# Shaping a minibinder for a bacterial DUF192 protein

The target is a bacterial protein containing a DUF192 domain.

Target sequence: MGWEIKARMVQVVNQTRRAILASQCEVARSFFARGRGLLGRQSLPVGGGLLIEPCNSIHMLFMRFAIDAIFVDRNGTVVALYPDLPPWRIYAGHRQARYVLELPVGVIAATNTVVGDQIVVQELQE

The site lies in loops, taking in Leu39 and Gly40, then His59, Leu61, Phe62 and Arg64, and the stretch Trp88, Arg89, Ile90 and Tyr91. The binder has 65 residues.

Starting design: QIYEDGEFWVAAVEDGEVEILPLPISEDDPRYAELKAYAANHPGYHVFPRKDFKTVEEVRAALAQ

Predicted starting complex, target first:
Amino acid sequence: MGWEIKARMVQVVNQTRRAILASQCEVARSFFARGRGLLGRQSLPVGGGLLIEPCNSIHMLFMRFAIDAIFVDRNGTVVALYPDLPPWRIYAGHRQARYVLELPVGVIAATNTVVGDQIVVQELQE
Amino acid sequence: QIYEDGEFWVAAVEDGEVEILPLPISEDDPRYAELKAYAANHPGYHVFPRKDFKTVEEVRAALAQ
Repeated sequence: MGWEIKARMVQVVNQTRRAILASQCEVARSFFARGRGLLGRQSLPVGGGLLIEPCNSIHMLFMRFAIDAIFVDRNGTVVALYPDLPPWRIYAGHRQARYVLELPVGVIAATNTVVGDQIVVQELQE
Repeated sequence: QIYEDGEFWVAAVEDGEVEILPLPISEDDPRYAELKAYAANHPGYHVFPRKDFKTVEEVRAALAQ
């Protein structure tokens, strides 16, 4: 019960494209949460995602499913995109990234997201 | 991503590109067997014990052999 109070959910929007990237995105900021990421899961729900911050690189070792990964700098600018990033890829990242969005496969394509787009993160009211 | 405290390097060699990263797991971790099995079935994917390979450069040298 008390653990969910510490977990924050956000909505993530590509402001440039006027498209929702994730309507209920989890946030991982603690050392343990960032290290775990999506490990142990079988999928992400439609409209879901994981925002990992601070983060400039990830690996996909032991992952059970592919994701779309979007790397965003501290100004909210997309700096790198990894559509359909498969399990066991040992590196995805960008040195200027402040955080990564781990999203269901297909979100990058469906939203026409490109490098240089502006991302807005909004806390969800509970 | 997981703990920084680990006992292995993981190296991937693809199209002449080499990535070498520390992997924060131990031999006792149930995922170690999964890692070894993956490496055995994927040429260019290598696991090096950090007790035997102290630096990235030692790993690069082993890959060049």

Every structure and every effect on binding described here comes from computation, not experiment. Each candidate is made from, and compared with, the working design, meaning the best one so far. Mutations always refer to the binder.

## The binder's helix and a loop

R31Y replaces a charged residue in the binder's first helix with an aromatic one. The starting design has no reliable placement on the target, so Arg31 has no known partners. Does this candidate represent an improvement in binding?

Prediction: No, a regression. The placement remains uncertain, leaving no contacts to explain the decline.

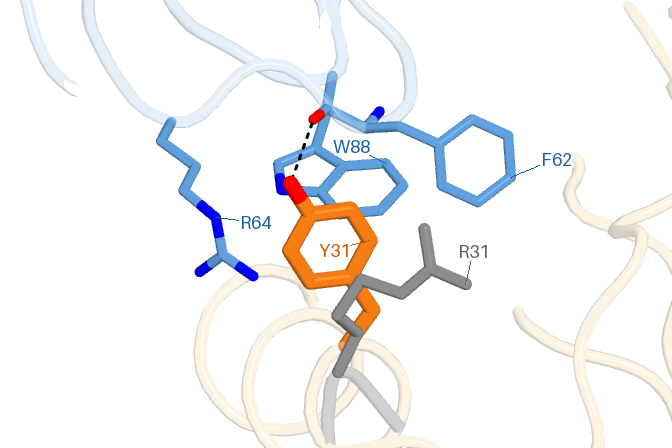
R31Y near target Phe62, Arg64 and Trp88, with the old binder laid onto the new pose, the old side chain gray, the new one orange and target residues blue. The close-ups each come from a single predicted structure, whose polar contacts are dashed; the discussion ignores those that don't recur across predictions.

R31L and L35V put leucine at the same helix position and shorten the side chain one turn along. Neither original residue has dependable contacts. Is binding preserved, improved or reduced?

Prediction: Reduced. The binder still has no settled position, and the two effects cannot be separated.

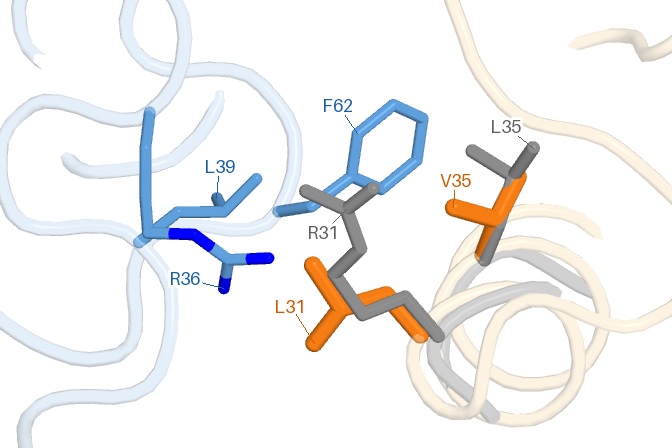
R31L and L35V near target Arg36, Leu39 and Phe62, with the old binder laid onto the new pose.

Y45I swaps a loop tyrosine, whose partners are also unknown, for a branched aliphatic residue. Would it be worth keeping?

Prediction: No, binding declines. A ring and a hydroxyl are gone, but without a trustworthy pose their role is unclear.

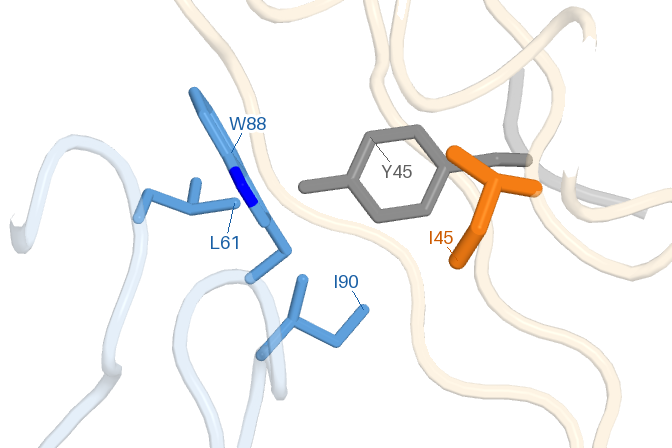
Y45I with target Leu61, Trp88 and Ile90.

## The strands and their surroundings

E19K reverses a charge on the binder's second strand, where Glu19 has no established contacts. Does it leave binding unchanged?

Prediction: No, binding goes up sharply, and E19K enters the working design. The binder now adopts a credible pose, with Lys19 lying against target Ile90 and Tyr91. Lysine's long hydrocarbon stem suits such neighbours. The reversal may also ease the acidic binder's internal repulsion, though no salt bridge appears at this position.

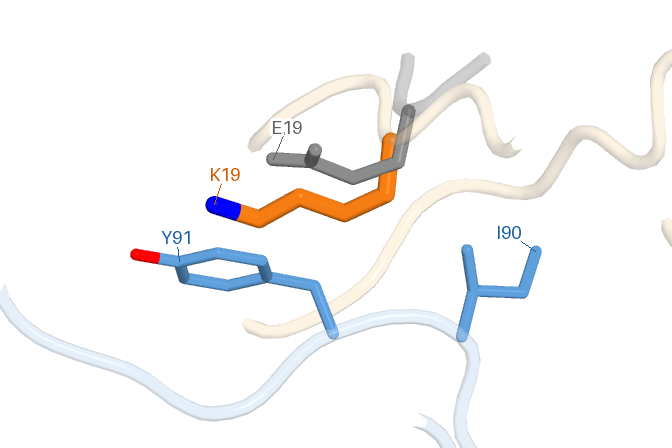
E19K with target Ile90 and Tyr91.

V10F enlarges a first-strand residue that touches target Leu61 and Ile90, while K19V shortens the lysine beside Ile90 and Tyr91. Would the pair strengthen the binder's grip?

Prediction: No, it weakens the grip greatly. Both positions keep their partners, and Phe10 also reaches Trp88. Binder Tyr3 gains a hydrogen bond, but Leu23 leaves target Phe62 and Tyr45 leaves Trp88. The ring may crowd its neighbours, although K19V could contribute too.

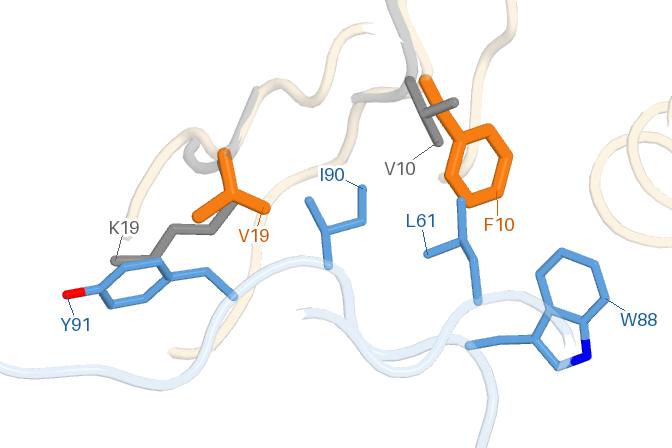
V10F and K19V with target Leu61, Trp88, Ile90 and Tyr91.

E14K and R31P come next. On the first strand, Glu14 forms a salt bridge with target Arg89, rests against Arg89 and Ile90, and hydrogen-bonds to the backbone of Ile90 and Tyr91. Binder Arg31 touches Phe62. Is this candidate an improvement?

Prediction: No, a severe regression, with no dependable pose. Lysine would bring like charge toward Arg89, and proline could disturb the helix, so either might be responsible.

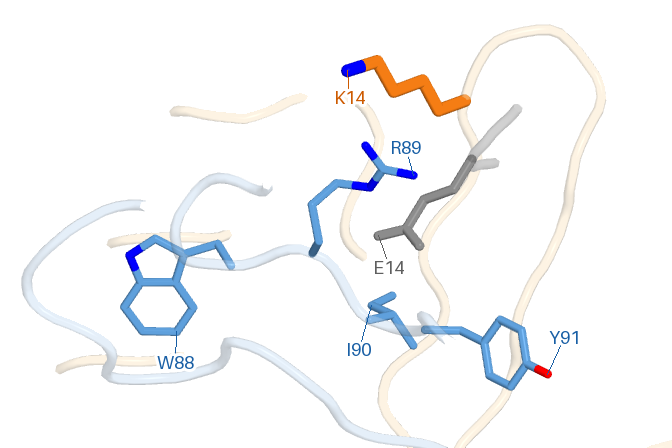
E14K near target Trp88, Arg89, Ile90 and Tyr91, with the candidate laid onto the earlier pose.

L35I reshapes a helix residue touching target Phe62. With it, Y45F removes the hydroxyl from a tyrosine that sits against Trp88 and Ile90 and hydrogen-bonds to the Trp88 backbone. Is binding preserved, improved or reduced?

Prediction: Reduced. Ile35 touches both Phe62 and Trp88, and Phe45 keeps the ring contacts but not the hydrogen bond. Binder Val10 and Leu21 also lose Leu61, and Leu23 loses Phe62. The missing bond or the altered packing could account for the decline.

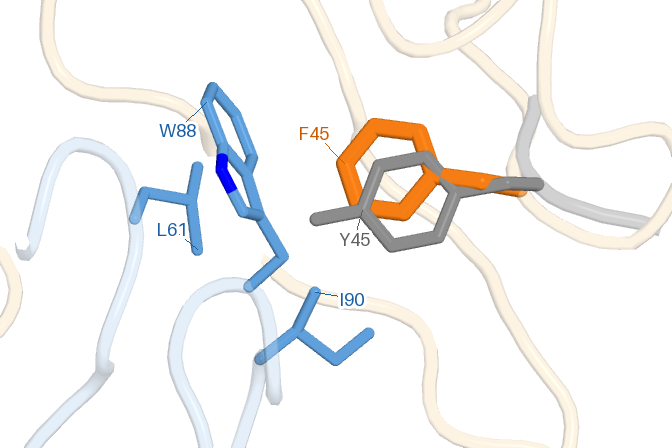
Y45F with target Leu61, Trp88 and Ile90.

D15Y replaces a loop aspartate that forms a salt bridge with target Arg89. L21V trims a second-strand leucine that touches His59, Leu61 and Ile90. Would these be worth adopting?

Prediction: No, binding falls steeply. Tyr15 hydrogen-bonds to Arg89 and touches target Tyr82, but the salt bridges from both positions 14 and 15 disappear. Val21 touches Ile90 and Tyr91, losing His59 and Leu61. New contacts at the binder's N-terminus apparently cannot offset the combined loss of charge pairing and reach.

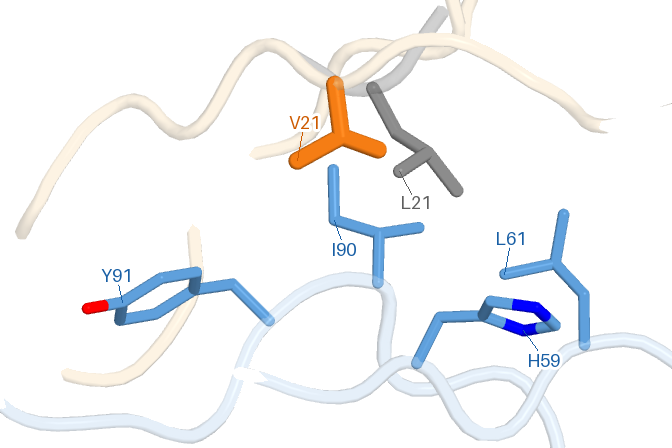
L21V with target His59, Leu61, Ile90 and Tyr91.

V10D puts an acid where valine meets target Leu61 and Ile90, and R31N shortens the helix residue on Phe62. Do they leave binding unchanged?

Prediction: No, binding goes far down, and the pose becomes uncertain. Burying a carboxylate among nonpolar side chains is probably costly, though R31N may share the blame.

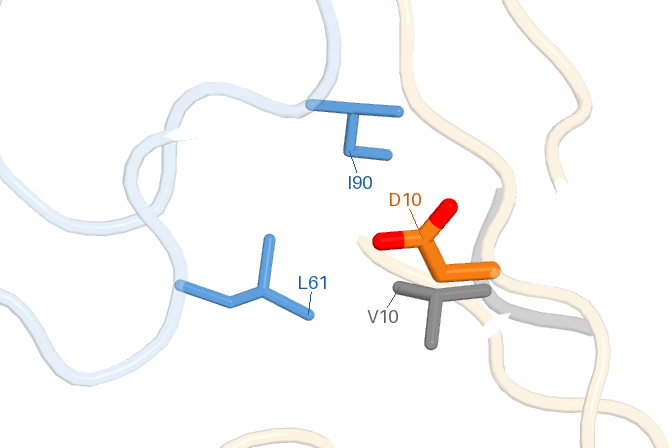
V10D near target Leu61 and Ile90, with the candidate laid onto the earlier pose.

E14K now comes alone, replacing the glutamate that engages target Arg89 and the backbone of Ile90 and Tyr91. Would it strengthen the grip?

Prediction: No, the grip is much weaker. Lys14 makes no lasting target contact, binder Asp15 loses its salt bridge, and Leu21 leaves His59 and Leu61, despite a few gains elsewhere. This mutation is enough for a large loss, probably because lysine repels Arg89 and cannot accept hydrogen bonds from backbone amides.

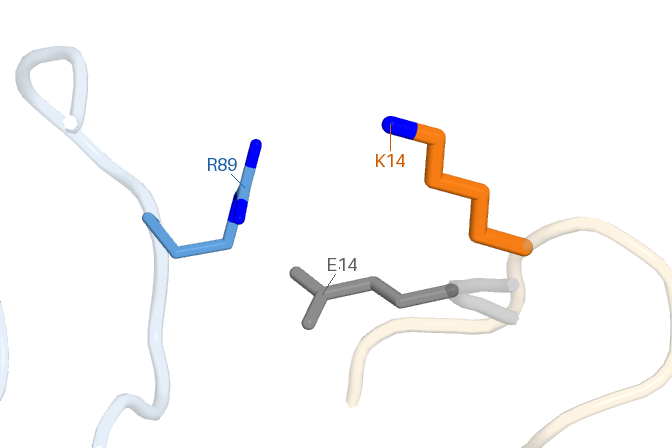
E14K near target Arg89, with the old binder laid onto the new pose.

## Around Phe62 and Ile90

P24N changes a second-strand proline that has no persistent target contact, and R31Y replaces the arginine against target Phe62. Does this candidate represent an improvement?

Prediction: Yes, an improvement, and both mutations join the working design. Asn24 makes no stable contact either, while Tyr31 touches Phe62. An aromatic pairing may help, or removing proline may relax the strand. R31Y alone was unfavorable in the starting design, so any benefit from it would depend on Lys19, Asn24 or both.

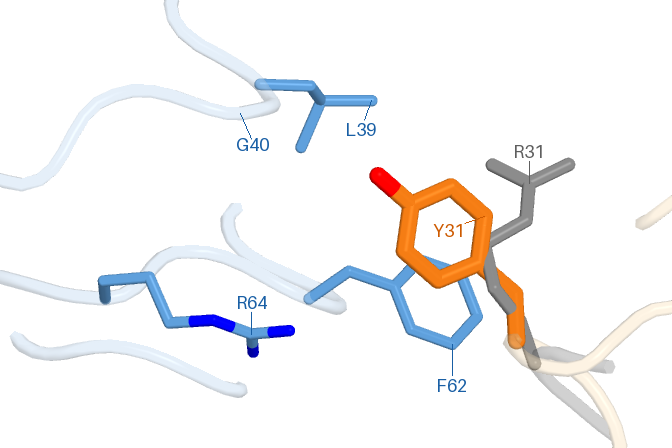
R31Y with target Leu39, Gly40, Phe62 and Arg64.

A11F puts a large ring on the first strand, where alanine only grazes target Ile90. Is binding preserved, improved or reduced?

Prediction: Greatly reduced. Phe11 finds no consistent partner, while binder Gln1 and Ile2 pick up contacts with the target. The ring may disturb how the binder folds or sits, but the contacts do not settle this.

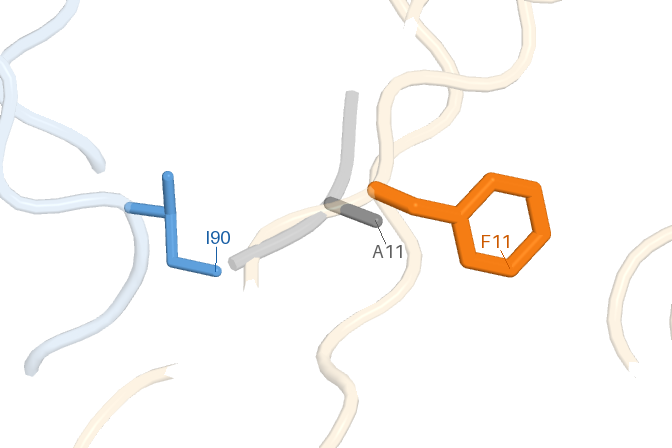
A11F with target Ile90.

K19Y and L23V both alter the second strand, where Lys19 touches target Ile90 and Tyr91, and Leu23 touches Phe62. Would they be worth keeping?

Prediction: No, binding declines sharply. Both new residues keep those partners and some contacts form elsewhere, but binder Val10 and Tyr45 lose Ile90, and Leu21 loses Leu61. The changes in size seem to unsettle the surrounding packing, with neither mutation singled out.

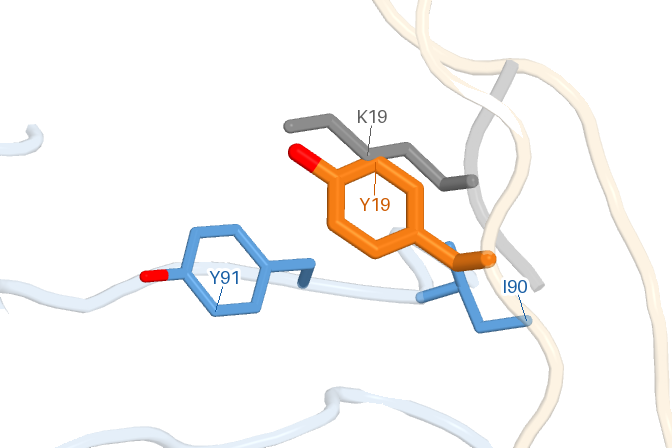
K19Y with target Ile90 and Tyr91.

V10L and Y38W enlarge two side chains: the valine against target Leu61 and Ile90, and a helix tyrosine against Trp88. Do they leave binding unchanged?

Prediction: No, it drops a long way, and no convincing pose remains. Both substitutions are chemically mild, which suggests that space is limited at one or both positions.

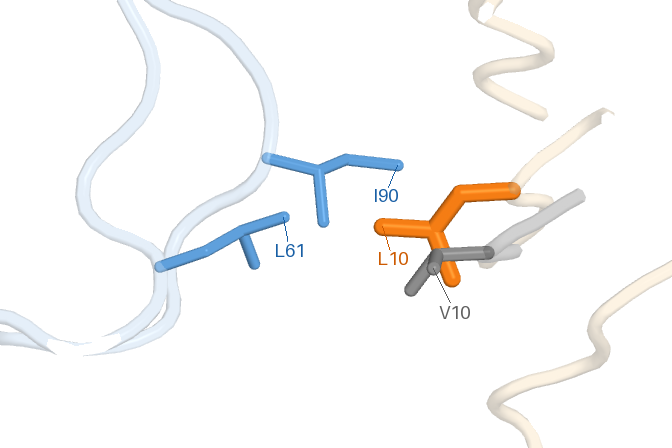
V10L with target Leu61 and Ile90.

V10F now comes alone, placing a ring where valine meets target Leu61 and Ile90. Would it strengthen the grip?

Prediction: No, it weakens the grip substantially. Phe10 again adds Trp88, and binder Ile25 and Glu34 reach Phe62. However, Leu21 loses Ile90, Leu23 loses Phe62 and Tyr45 no longer rests on Trp88. The last two losses also accompanied V10F earlier, suggesting that the ring displaces its neighbours.

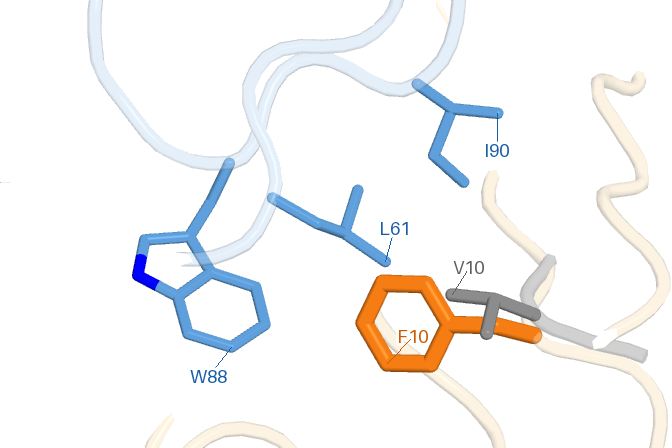
V10F with target Leu61, Trp88 and Ile90.

## The Arg89 loop and the helix face

K19E and Y31R restore two starting residues while keeping Asn24. Lys19 currently touches target Ile90 and Tyr91, and Tyr31 touches Phe62. Is this an improvement?

Prediction: No, a large regression. Glu19 and Arg31 touch those same residues, but the binder shifts. Its Gln1 gains contacts, while Glu14 loses Arg89 and the bond to the Ile90 backbone. This fits the idea that Lys19 helps seat the binder, though Y31R may also matter.

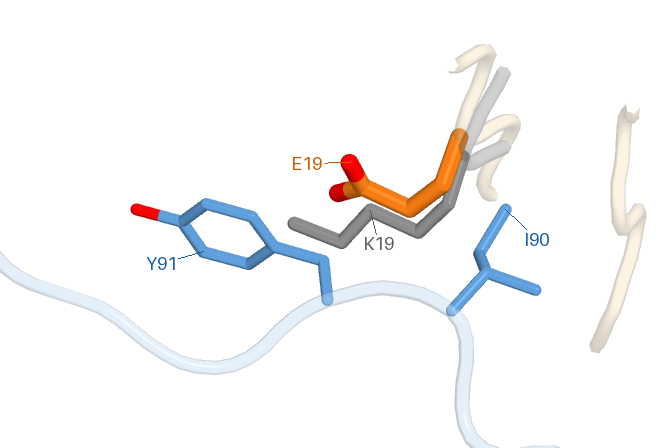
K19E with target Ile90 and Tyr91.

E14Q removes the charge but keeps the shape of the glutamate that pairs with target Arg89 and bonds to the Ile90 and Tyr91 backbone. Is binding preserved, improved or reduced?

Prediction: Reduced. Gln14 retains the packing and backbone bonds, but an ordinary hydrogen bond to Arg89 replaces the salt bridge. The loss is milder than with lysine, suggesting that both hydrogen bonding and negative charge contribute.

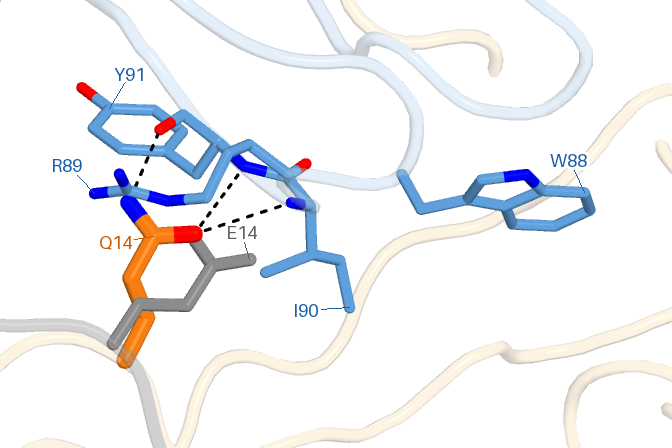
E14Q with target Trp88, Arg89, Ile90 and Tyr91.

L35V, this time alone, shortens the helix leucine that touches target Phe62. Would it be worth keeping?

Prediction: No, binding declines heavily, and the placement becomes unreliable. Valine has less reach and, like the isoleucine tried earlier, branches next to the backbone, which suits a helix less well. Either feature could be at work.

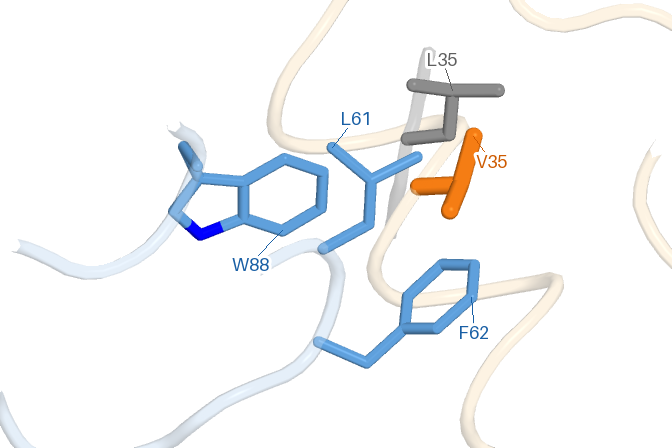
L35V with target Leu61, Phe62 and Trp88.

## The whole interface

The best design carries E19K, P24N and R31Y. It has a confidently modelled interface and is predicted to bind far better than the start.

Final design: QIYEDGEFWVAAVEDGEVKILPLNISEDDPYYAELKAYAANHPGYHVFPRKDFKTVEEVRAALAQ

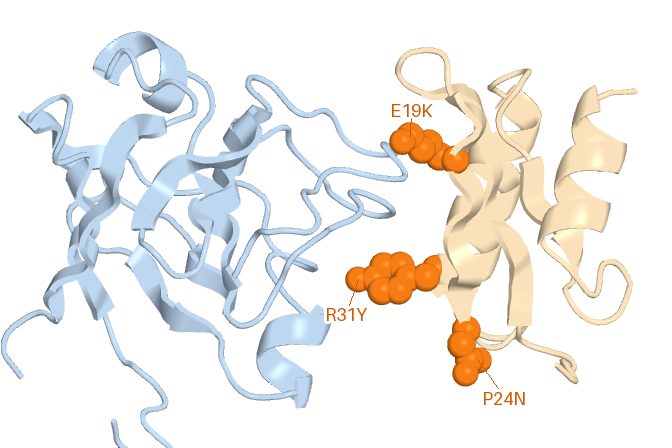
The final complex, with the target pale blue, the binder pale orange and the side chains that differ from the start as orange spheres.

The predictions favor a binder that meets the target's Arg89 loop with acids. Glu14 supplies a salt bridge and backbone hydrogen bonds, and Asp15 adds a second bridge. Beside Ile90 and Tyr91, they favor lysine at binder position 19, the one change that alone brought a large predicted gain.

Against target Leu61 and Ile90, they favor a compact Val10 alongside the longer Leu21, with a small Ala11 on the first strand. Target Phe62 is met by binder Leu23, Leu35 and Tyr31, the last favored together with Asn24. Target Trp88 is met by Tyr38, by Tyr45 with its backbone hydrogen bond, and by Glu34, which also pairs with target Arg64. The evidence is most direct at positions 10, 11, 14, 19 and 35, while most other preferences rest on paired mutations or contacts alone.

The predictions argue against neutralizing or reversing the charge at 14, restoring an acid at 19, adding bulk at 10 or 11, and shortening Leu35. On this target, a side chain that gains a contact is a poor trade if its neighbours lose theirs.